A glutamate on one of the target's helices lay at the centre of the binding site, its acidic side chain next to a largely hydrophobic patch. The target was a PqqD family protein from Sphingomonadales, and the binder was a 124-residue nanobody. All structures and outcomes described here came from computation, and none was measured.

Target sequence: MKQIANDRKITKSGNHVETLVDDEIVLMHIDSGKFFSLSETSRRMWELLGEHDTLPSLVDAMAAEYEVKRGQCEAELTSVLLDLQERTLVTVS

Starting nanobody: QVQLVESGGGLVQPGGSLRLSCAASGFTFSDSTLAWFRQAPGKEREGVSWLSAFIGFKTYVDSVKDRFTISRHNANNTVYLQMNMLKPEDTAIYYCAAKSSSKFPGLPEDYDYWGQGTQVTVSS

Computed backbone of the complex, before any changes:
């Protein structure tokens, strides 16, 4: 199972344009033209990523806004962030 | 007692659509990862679609991407699989599955609860 080390910085890559459509954030990757959409909880995660650039900080912020066990939150966010990294929408450094 | 009950399977022509439903009871539905698996005769069971419990992240096996959509309706404890542009190779028994573990998407052995399956046959 892939992990994100707690001290790594997670930042939006800047390789995309984004717009709000019907309460979803639609991301278009500039180089590939591929679309990715974020809705409901995943949209909020994306918004918080601008203020929280480590996994523990992002998990803390999400768990403060939602009724969710911390371990579940961390596992799901890790999976989403790794998928976004693979799509080159975020960087982990 | 945990139950997962699939419905909506049947015979459909190529290019057609079906919507599978899976009614769940006996566990905390809103905290569970939900998935659809399928098994064609002579093949291994394969994952089709997954929906994470908290973030609502949806993923699909490549062969059904852009044709199938997973969704859940927490008020009635039901997960759905909308299947469009069906092809003969989609013919299989479709299983609804659920797990509370943190792994995502998870392998079949990671899933705690399984339905009995519903047959989908795509044939002219």
């Amino acid at each position: 199972m892939k992990q994100i080390a707690n001290d790594r910085k997670i930042t939006k890559s800047g390789n995309h344009v984004e717009t709000l459509v019907d309460d979803e954030i639609v991301l278009m990757h500039i180089d590939s033209g591929k679309f990715f959409s974020l809705s409901e909880t995943s949209r909020r995660m994306w918004e918080l990523l601008g203020e929280h650039d480590t996994l523990p900080s992002l998990v803390d912020a999400m768990a403060a806004e939602y009724e969710v066990k911390r371990g579940q939150c961390e596992a799901e966010l890790t999976s989403v962030l790794l998928d976004l990294q693979e799509r080159t929408l975020v960087t982990v450094s | 007692q945990v139950q997962l009950v699939e419905s909506g399977g049947g015979l459909v022509q190529p290019g057609g659509s079906l919507r599978l439903s899976c009614a769940a009871s006996g566990f905390t539905f809103s905290d569970s990862t939900l998935a659809w698996f399928r098994q064609a005769p002579g093949k291994e069971r394969e994952g089709v679609s997954w929906l994470s419990a908290f973030i609502g992240f949806k993923t699909y096996v490549d062969s059904v991407k852009d044709r199938f959509t997973i969704s859940r309706h927490n008020a009635n404890n039901t997960v759905y699989l909308q299947m469009n542009m069906l092809k003969p190779e989609d013919t299989a028994i479709y299983y609804c599955a659920a797990k509370s573990s943190s792994k995502f998407p998870g392998l079949p052995e990671d899933y705690d609860y399984w339905g009995q399956g519903t047959q989908v046959t795509v044939s002219s």

Residues are numbered sequentially along each chain, not by an antibody scheme. The glutamate was target E76, and the starting nanobody met it with CDR2, forming hydrogen bonds from S52 and from the backbones of A53, F54 and I55. Binder F54 lay against target T41, M62, Y66, V68 and C73, while binder I55 sat among target S42, E76, L77 and V80. Binder F57 touched target V80, and S102 in CDR3 rested on target A75.

## Trial 1: T33H

The mutation T33H, in CDR1, ranked better than the starting design and was carried forward. The threonine had made no lasting contact with the target, whereas the histidine packed against target E76. Its larger, polar ring probably bridged a gap that threonine could not, giving the glutamate a partner outside CDR2.

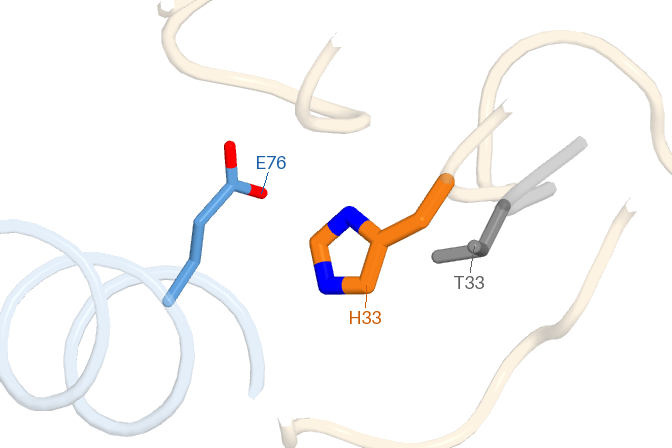
T33H is shown beside target E76, with the old side chain in gray, the new one in orange and the target residue in blue. Only one of the repeated predictions is pictured each time, with dashes for its possible hydrogen bonds; the description keeps to bonds found in a majority of the models.

## Trial 2: F54N and P105Y

Combining F54N in CDR2 with P105Y in CDR3 gave a large predicted loss against the best design so far. F54 had covered the target patch around M62, Y66 and V68, while P105 had only grazed target D83. The variant could not be placed reliably on the target, so its contacts were unknown. Losing the aromatic ring was a plausible cause, but this trial could not separate the two mutations, and neither was kept.

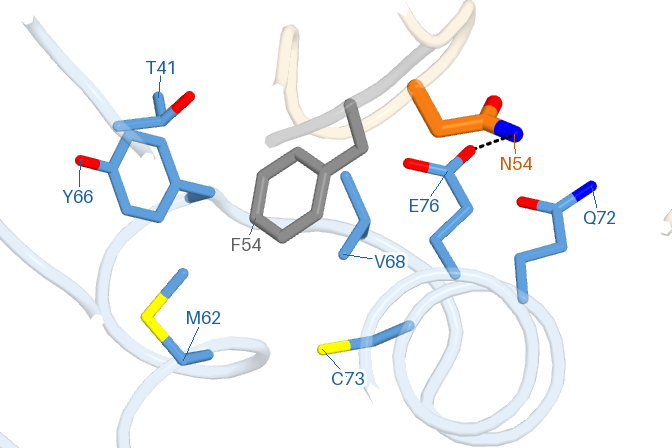
F54N is shown with target T41, M62, Y66, V68, Q72, C73 and E76.

## Trial 3: A53R and F104Y

A53R in CDR2 and F104Y in CDR3 together ranked far worse and were dropped. A53 had bonded to target E76 through its backbone, and F104 had made only marginal contact with target S79. No dependable binding geometry emerged for the pair. An arginine near a glutamate can look attractive, but its bulk may have disturbed the loop that held E76. The new hydroxyl at position 104 could equally have been responsible.

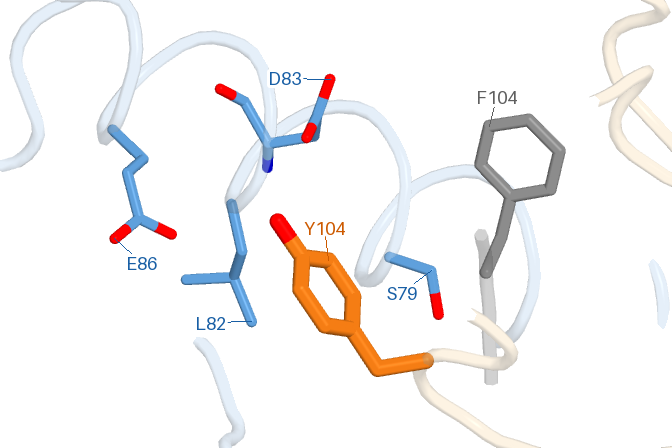
F104Y is laid onto the earlier design's pose, near target S79, L82, D83 and E86.

## Trial 4: F104M

On its own, F104M was expected to reduce affinity greatly, and it was not kept. A flexible hydrophobic chain replaced a ring that had scarcely reached target S79, and the nanobody's placement became uncertain. So faint a contact did not explain the size of the loss. The phenylalanine may instead have supported the shape of CDR3.

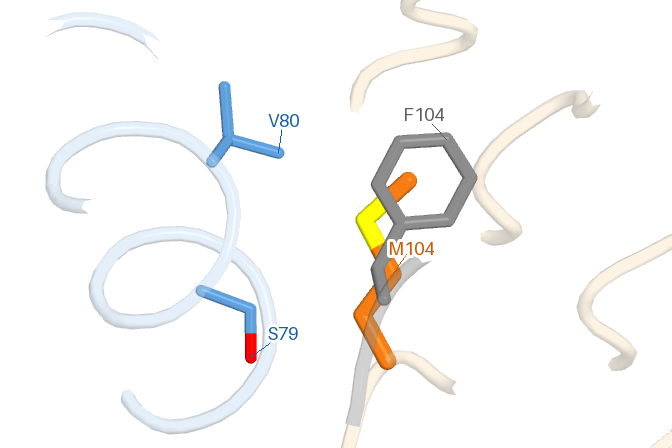
F104M is superimposed on the earlier design's pose, beside target S79 and V80.

## Trial 5: S52R

The CDR2 mutation S52R brought a large predicted loss, so serine stayed. It had both packed against target E76 and hydrogen-bonded to it, whereas the arginine variant yielded no trustworthy model of the complex. A small hydroxyl suits a carboxylate at close range, and the much longer arginine probably lacked room despite its complementary charge.

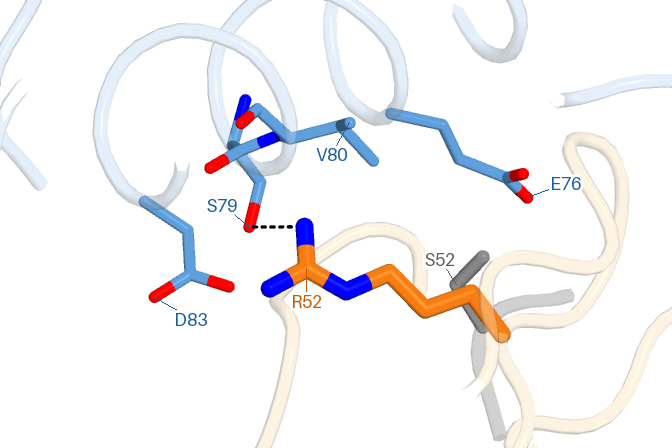
S52R is shown with target E76, S79, V80 and D83.

## Trial 6: F54N

F54N, this time alone, ranked far worse than the best design so far and was discarded. Phenylalanine had contacted target T41, M62, Y66, V68 and C73, and with asparagine no reliable pose was found. A short polar amide was presumably a poor match for that mostly nonpolar surface. This mutation was therefore enough to produce a loss like that of trial 2, although the effect of P105Y remained unknown.

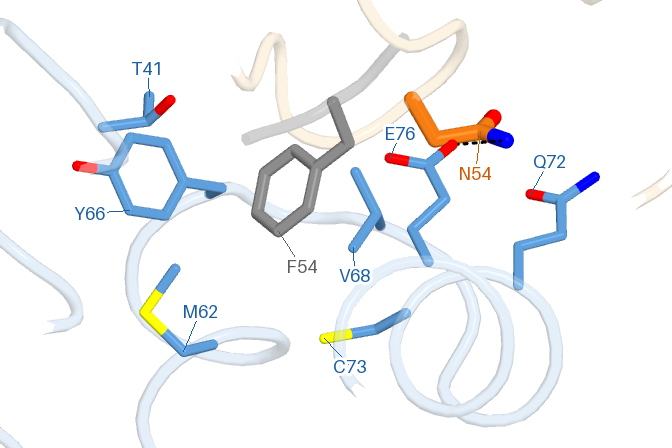
The single mutation F54N appears among target T41, M62, Y66, V68, Q72, C73 and E76.

## Trial 7: I55S and F104Y

Pairing I55S in CDR2 with F104Y was expected to hurt binding severely, and neither was retained. In the best design so far, I55 packed against target S42, M45, E76, L77 and V80, and its backbone bonded to E76 and to the backbone of S42. F104 only brushed target S79. The variant's position on the target was unresolved. Serine would have offered little of isoleucine's hydrophobic packing, but F104Y was again present, so the loss could not be assigned to either.

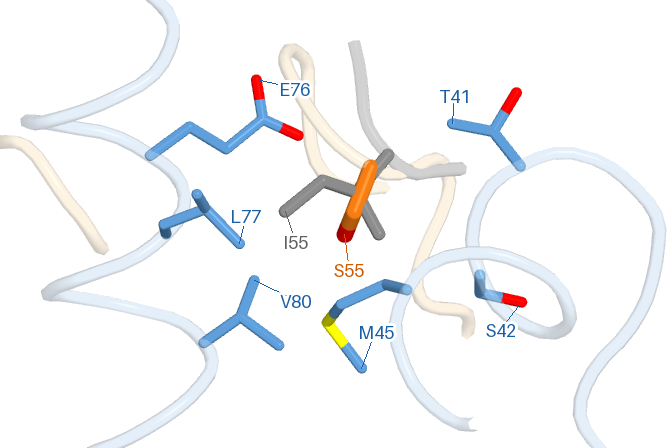
I55S is laid onto the earlier design's pose, among target T41, S42, M45, E76, L77 and V80.

## Trial 8: F104S

With F104S the design ranked worse, and phenylalanine was retained. The ring's glancing contact with target S79 gave way to a serine with no consistent target partner. Elsewhere, binder S102 lost its packing on target A75 and its backbone hydrogen bond to S79, and binder T59 lost a hydrogen bond to target R87. These wider changes suggested that position 104 influenced how the nanobody sat on the target.

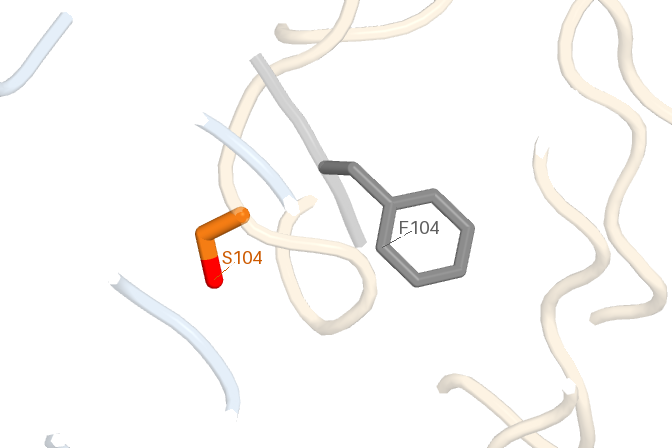
F104S is shown with the old binder laid onto the new pose and no target residue close enough to be drawn.

## Trial 9: F104V

F104V produced a large predicted loss and was set aside. Where phenylalanine had lightly touched target S79, valine left the complex without a credible arrangement. Hydrophobicity alone seemed insufficient here, since valine and methionine both fared worse than serine. The contacts did not explain that order, but all three results fitted a structural role for the phenyl ring.

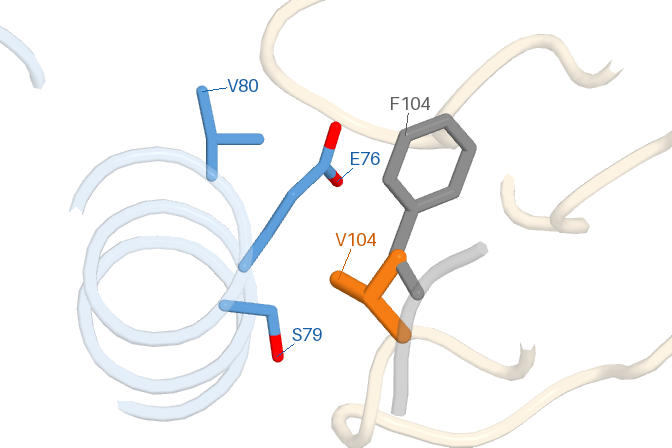
F104V is placed on the earlier design's pose, near target E76, S79 and V80.

## Trial 10: I55L

I55L left the ranking essentially unchanged, so the best design so far kept isoleucine. Leucine preserved the backbone hydrogen bonds and the packing on target S42, M45, E76, L77 and V80, and it also reached T41. Meanwhile, binder S102 lost its contacts with target A75 and S79. The pocket appeared to accept either aliphatic shape, with any benefit perhaps offset in CDR3.

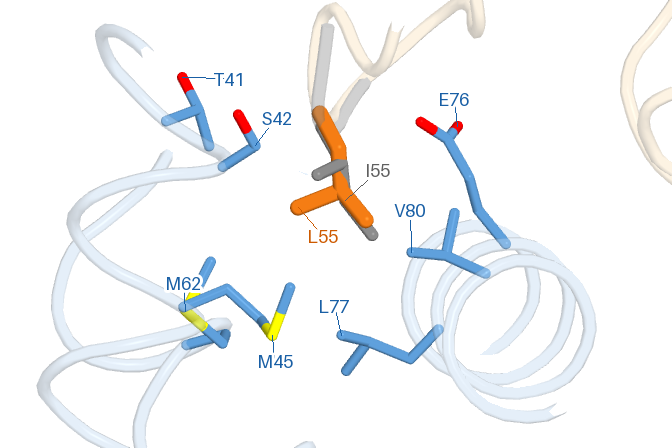
I55L is shown among target T41, S42, M45, M62, E76, L77 and V80.

## Trial 11: K103Y

The CDR3 mutation K103Y gave a predicted gain and joined T33H in the best design so far. Lysine had hardly met target S79, whereas tyrosine packed against target M1. Binder F57 also gained contact with target D83, although binder S102 lost its hold on A75 and S79. Aromatic rings pack well against methionine, and the new contacts apparently outweighed those given up.

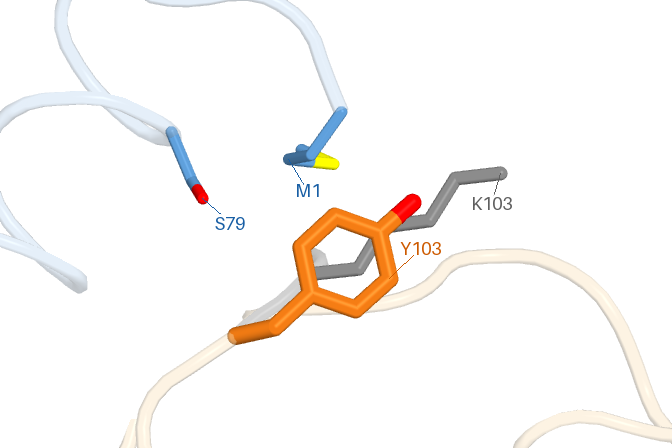
K103Y is shown with target M1 and S79.

## Trial 12: F57Y

F57Y, in CDR2, was expected to enhance affinity and was carried forward. The ring still lay against target L38, V80, D83 and L84, and the tyrosine added a hydrogen bond to D83. This part of the target placed an acid beside nonpolar side chains, and tyrosine probably suited it by offering a hydroxyl to the former and a ring to the latter.

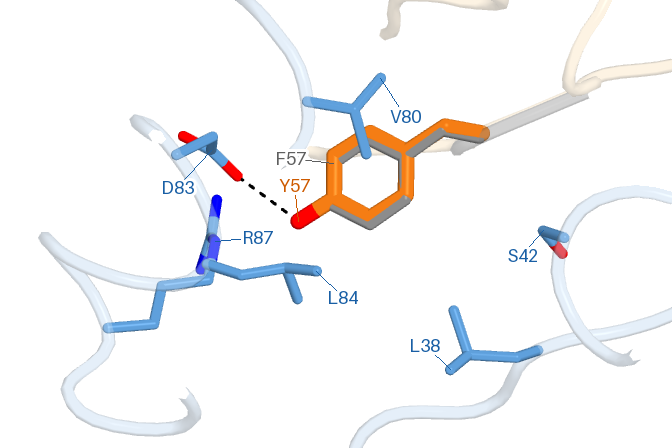
F57Y is shown with target L38, S42, V80, D83, L84 and R87.

## Trial 13: Y57R

At the same position, Y57R ranked far worse, and tyrosine stayed. Its packing on target L38, V80 and L84 and its bond to D83 were exchanged for a complex that could not be modelled with confidence. Arginine could in principle have paired with D83, but it was probably a poor substitute for the ring on the surrounding hydrophobic surface.

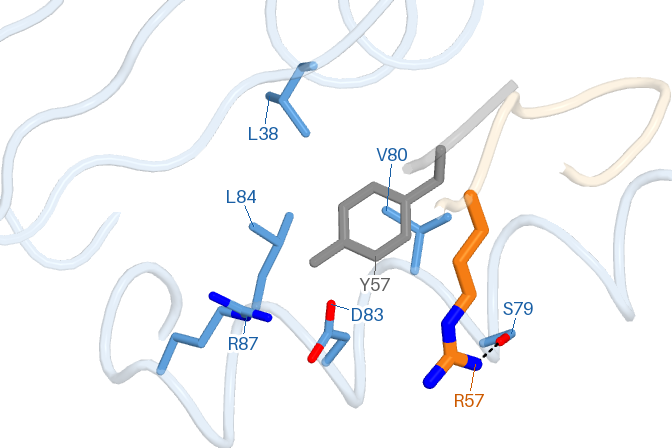
Y57R is shown with target L38, S79, V80, D83, L84 and R87.

## Trial 14: H33S and Y57F

H33S together with the reversion Y57F led to a large predicted loss, and both were rejected. Serine did not maintain histidine's contact with target E76, and phenylalanine kept the ring packing but lacked the bond to target D83. Binder D62 also lost a salt bridge to target K34, and binder K65 came close to the similarly charged target R87. Each mutation removed a feature of an earlier gain, so both plausibly contributed, in unknown shares.

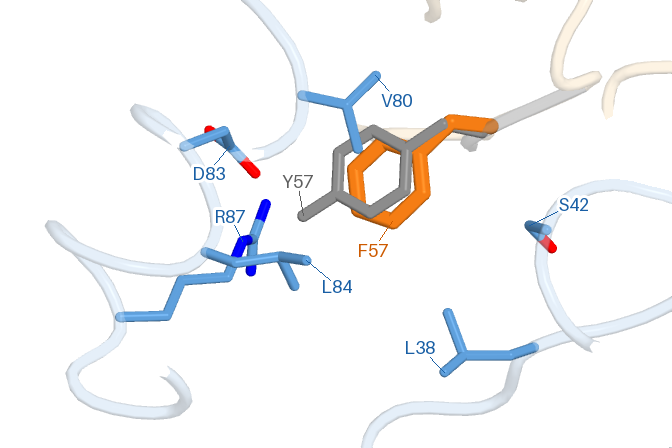
Y57F is shown with target L38, S42, V80, D83, L84 and R87.

## Trial 15: S52F

S52F was expected to reduce affinity sharply and was not adopted. Phenylalanine packed against target E76, S79 and V80 but could not replace serine's hydrogen bond to E76. The backbone bond from binder A53 to E76 also disappeared, as did the salt bridge from binder D62 to target K34. New contacts from binder F54, I55 and T59 to target Q72, T41 and R87, respectively, did not compensate. Taken with S52R, this suggested that position 52 needed a small residue able to bond to the glutamate.

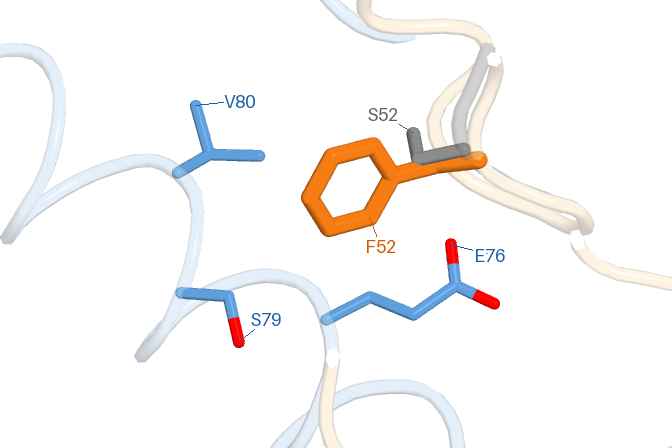
S52F is shown with target E76, S79 and V80.

## Trial 16: I55L and G106R

I55L in CDR2 combined with G106R in CDR3 ranked better, and both entered the best design so far. Leucine again kept isoleucine's contacts and added target T41. Glycine had had no stable partner, whereas arginine formed a salt bridge with target D83, despite lying near the positive R87. Binder T59 gained packing on target F36, while binder A53 and D62 lost their bonds to target E76 and K34, respectively. Because I55L had been neutral in an earlier design, the new salt bridge was the likelier source of the gain, but G106R was not tested alone.

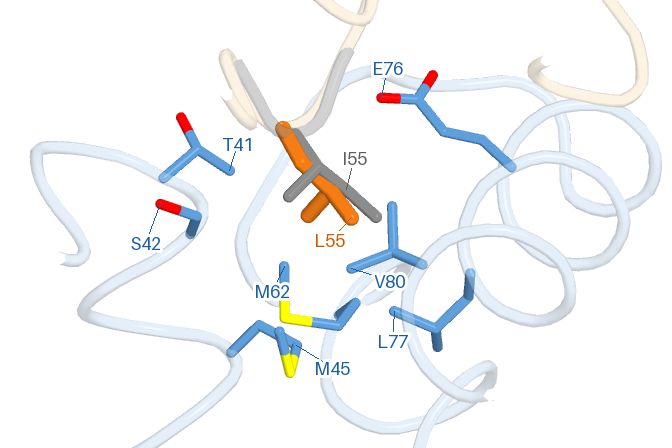
I55L appears with target T41, S42, M45, M62, E76, L77 and V80.

## Trial 17: Y57I and Y103T

Y57I and Y103T together were expected to hurt binding badly, and neither was kept. Y57 had lain against target F36, L38, V80, D83 and L84 and bonded to D83, while Y103 had rested on target M1. With both rings replaced by short branched side chains, no convincing pose remained. The new residues probably lacked the reach of tyrosine, though their separate effects were unknown.

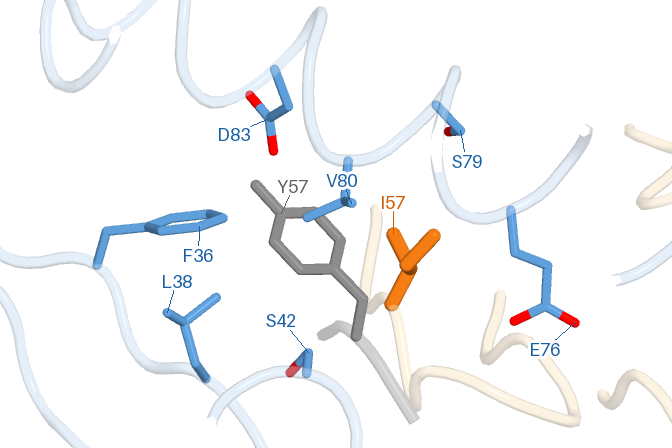
Y57I is shown with target F36, L38, S42, E76, S79, V80 and D83.

## The final design and what the target favored

The best design overall came from trial 16 and carried T33H, I55L, F57Y, K103Y and G106R. It ranked far better than the starting nanobody, and its interface was predicted with confidence.

Final nanobody: QVQLVESGGGLVQPGGSLRLSCAASGFTFSDSHLAWFRQAPGKEREGVSWLSAFLGYKTYVDSVKDRFTISRHNANNTVYLQMNMLKPEDTAIYYCAAKSSSYFPRLPEDYDYWGQGTQVTVSS

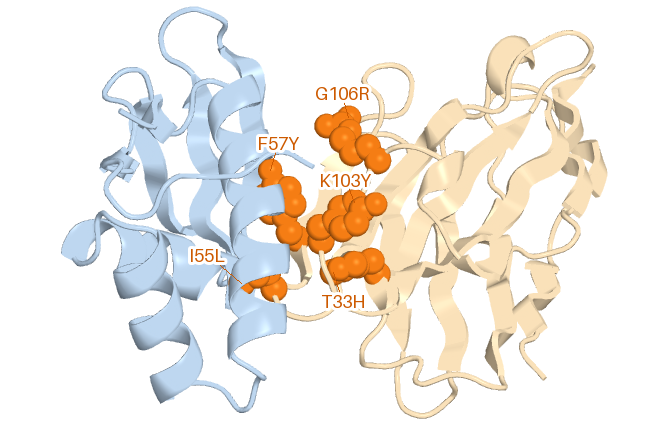
The whole final complex is shown with the target in pale blue, the binder in pale orange and the side chains that differ from the start as orange spheres.

The predictions favored an interface carried by CDR2 and organised around target E76. That glutamate was held by a small hydrogen-bonding side chain at binder position 52, by the backbone at 54 and 55, and by histidine packing from 33. Beside it, the preferred residues were phenylalanine at 54 for the patch around target M62, Y66 and V68, and leucine or isoleucine at 55 for target M45, L77 and V80. Tyrosine at 57 served both the nonpolar surface around target L38 and L84 and the acid D83. At the edge, binder T59 touched target F36, and framework K65 bonded to the backbone of target F35.

In CDR3, the predictions favored tyrosine at 103 against target M1 and, less certainly, arginine at 106 against target D83. They also favored keeping F104, although its only final contact was a backbone hydrogen bond to target S79. The changes to avoid were bulk at 52, a small polar residue at 54, and loss of the ring at 57 or 104. A nearby acid was not enough to justify arginine, which ranked far worse at 52 and 57, where it displaced established contacts. It featured in a predicted gain only at 106, where there had been no steady contact to lose.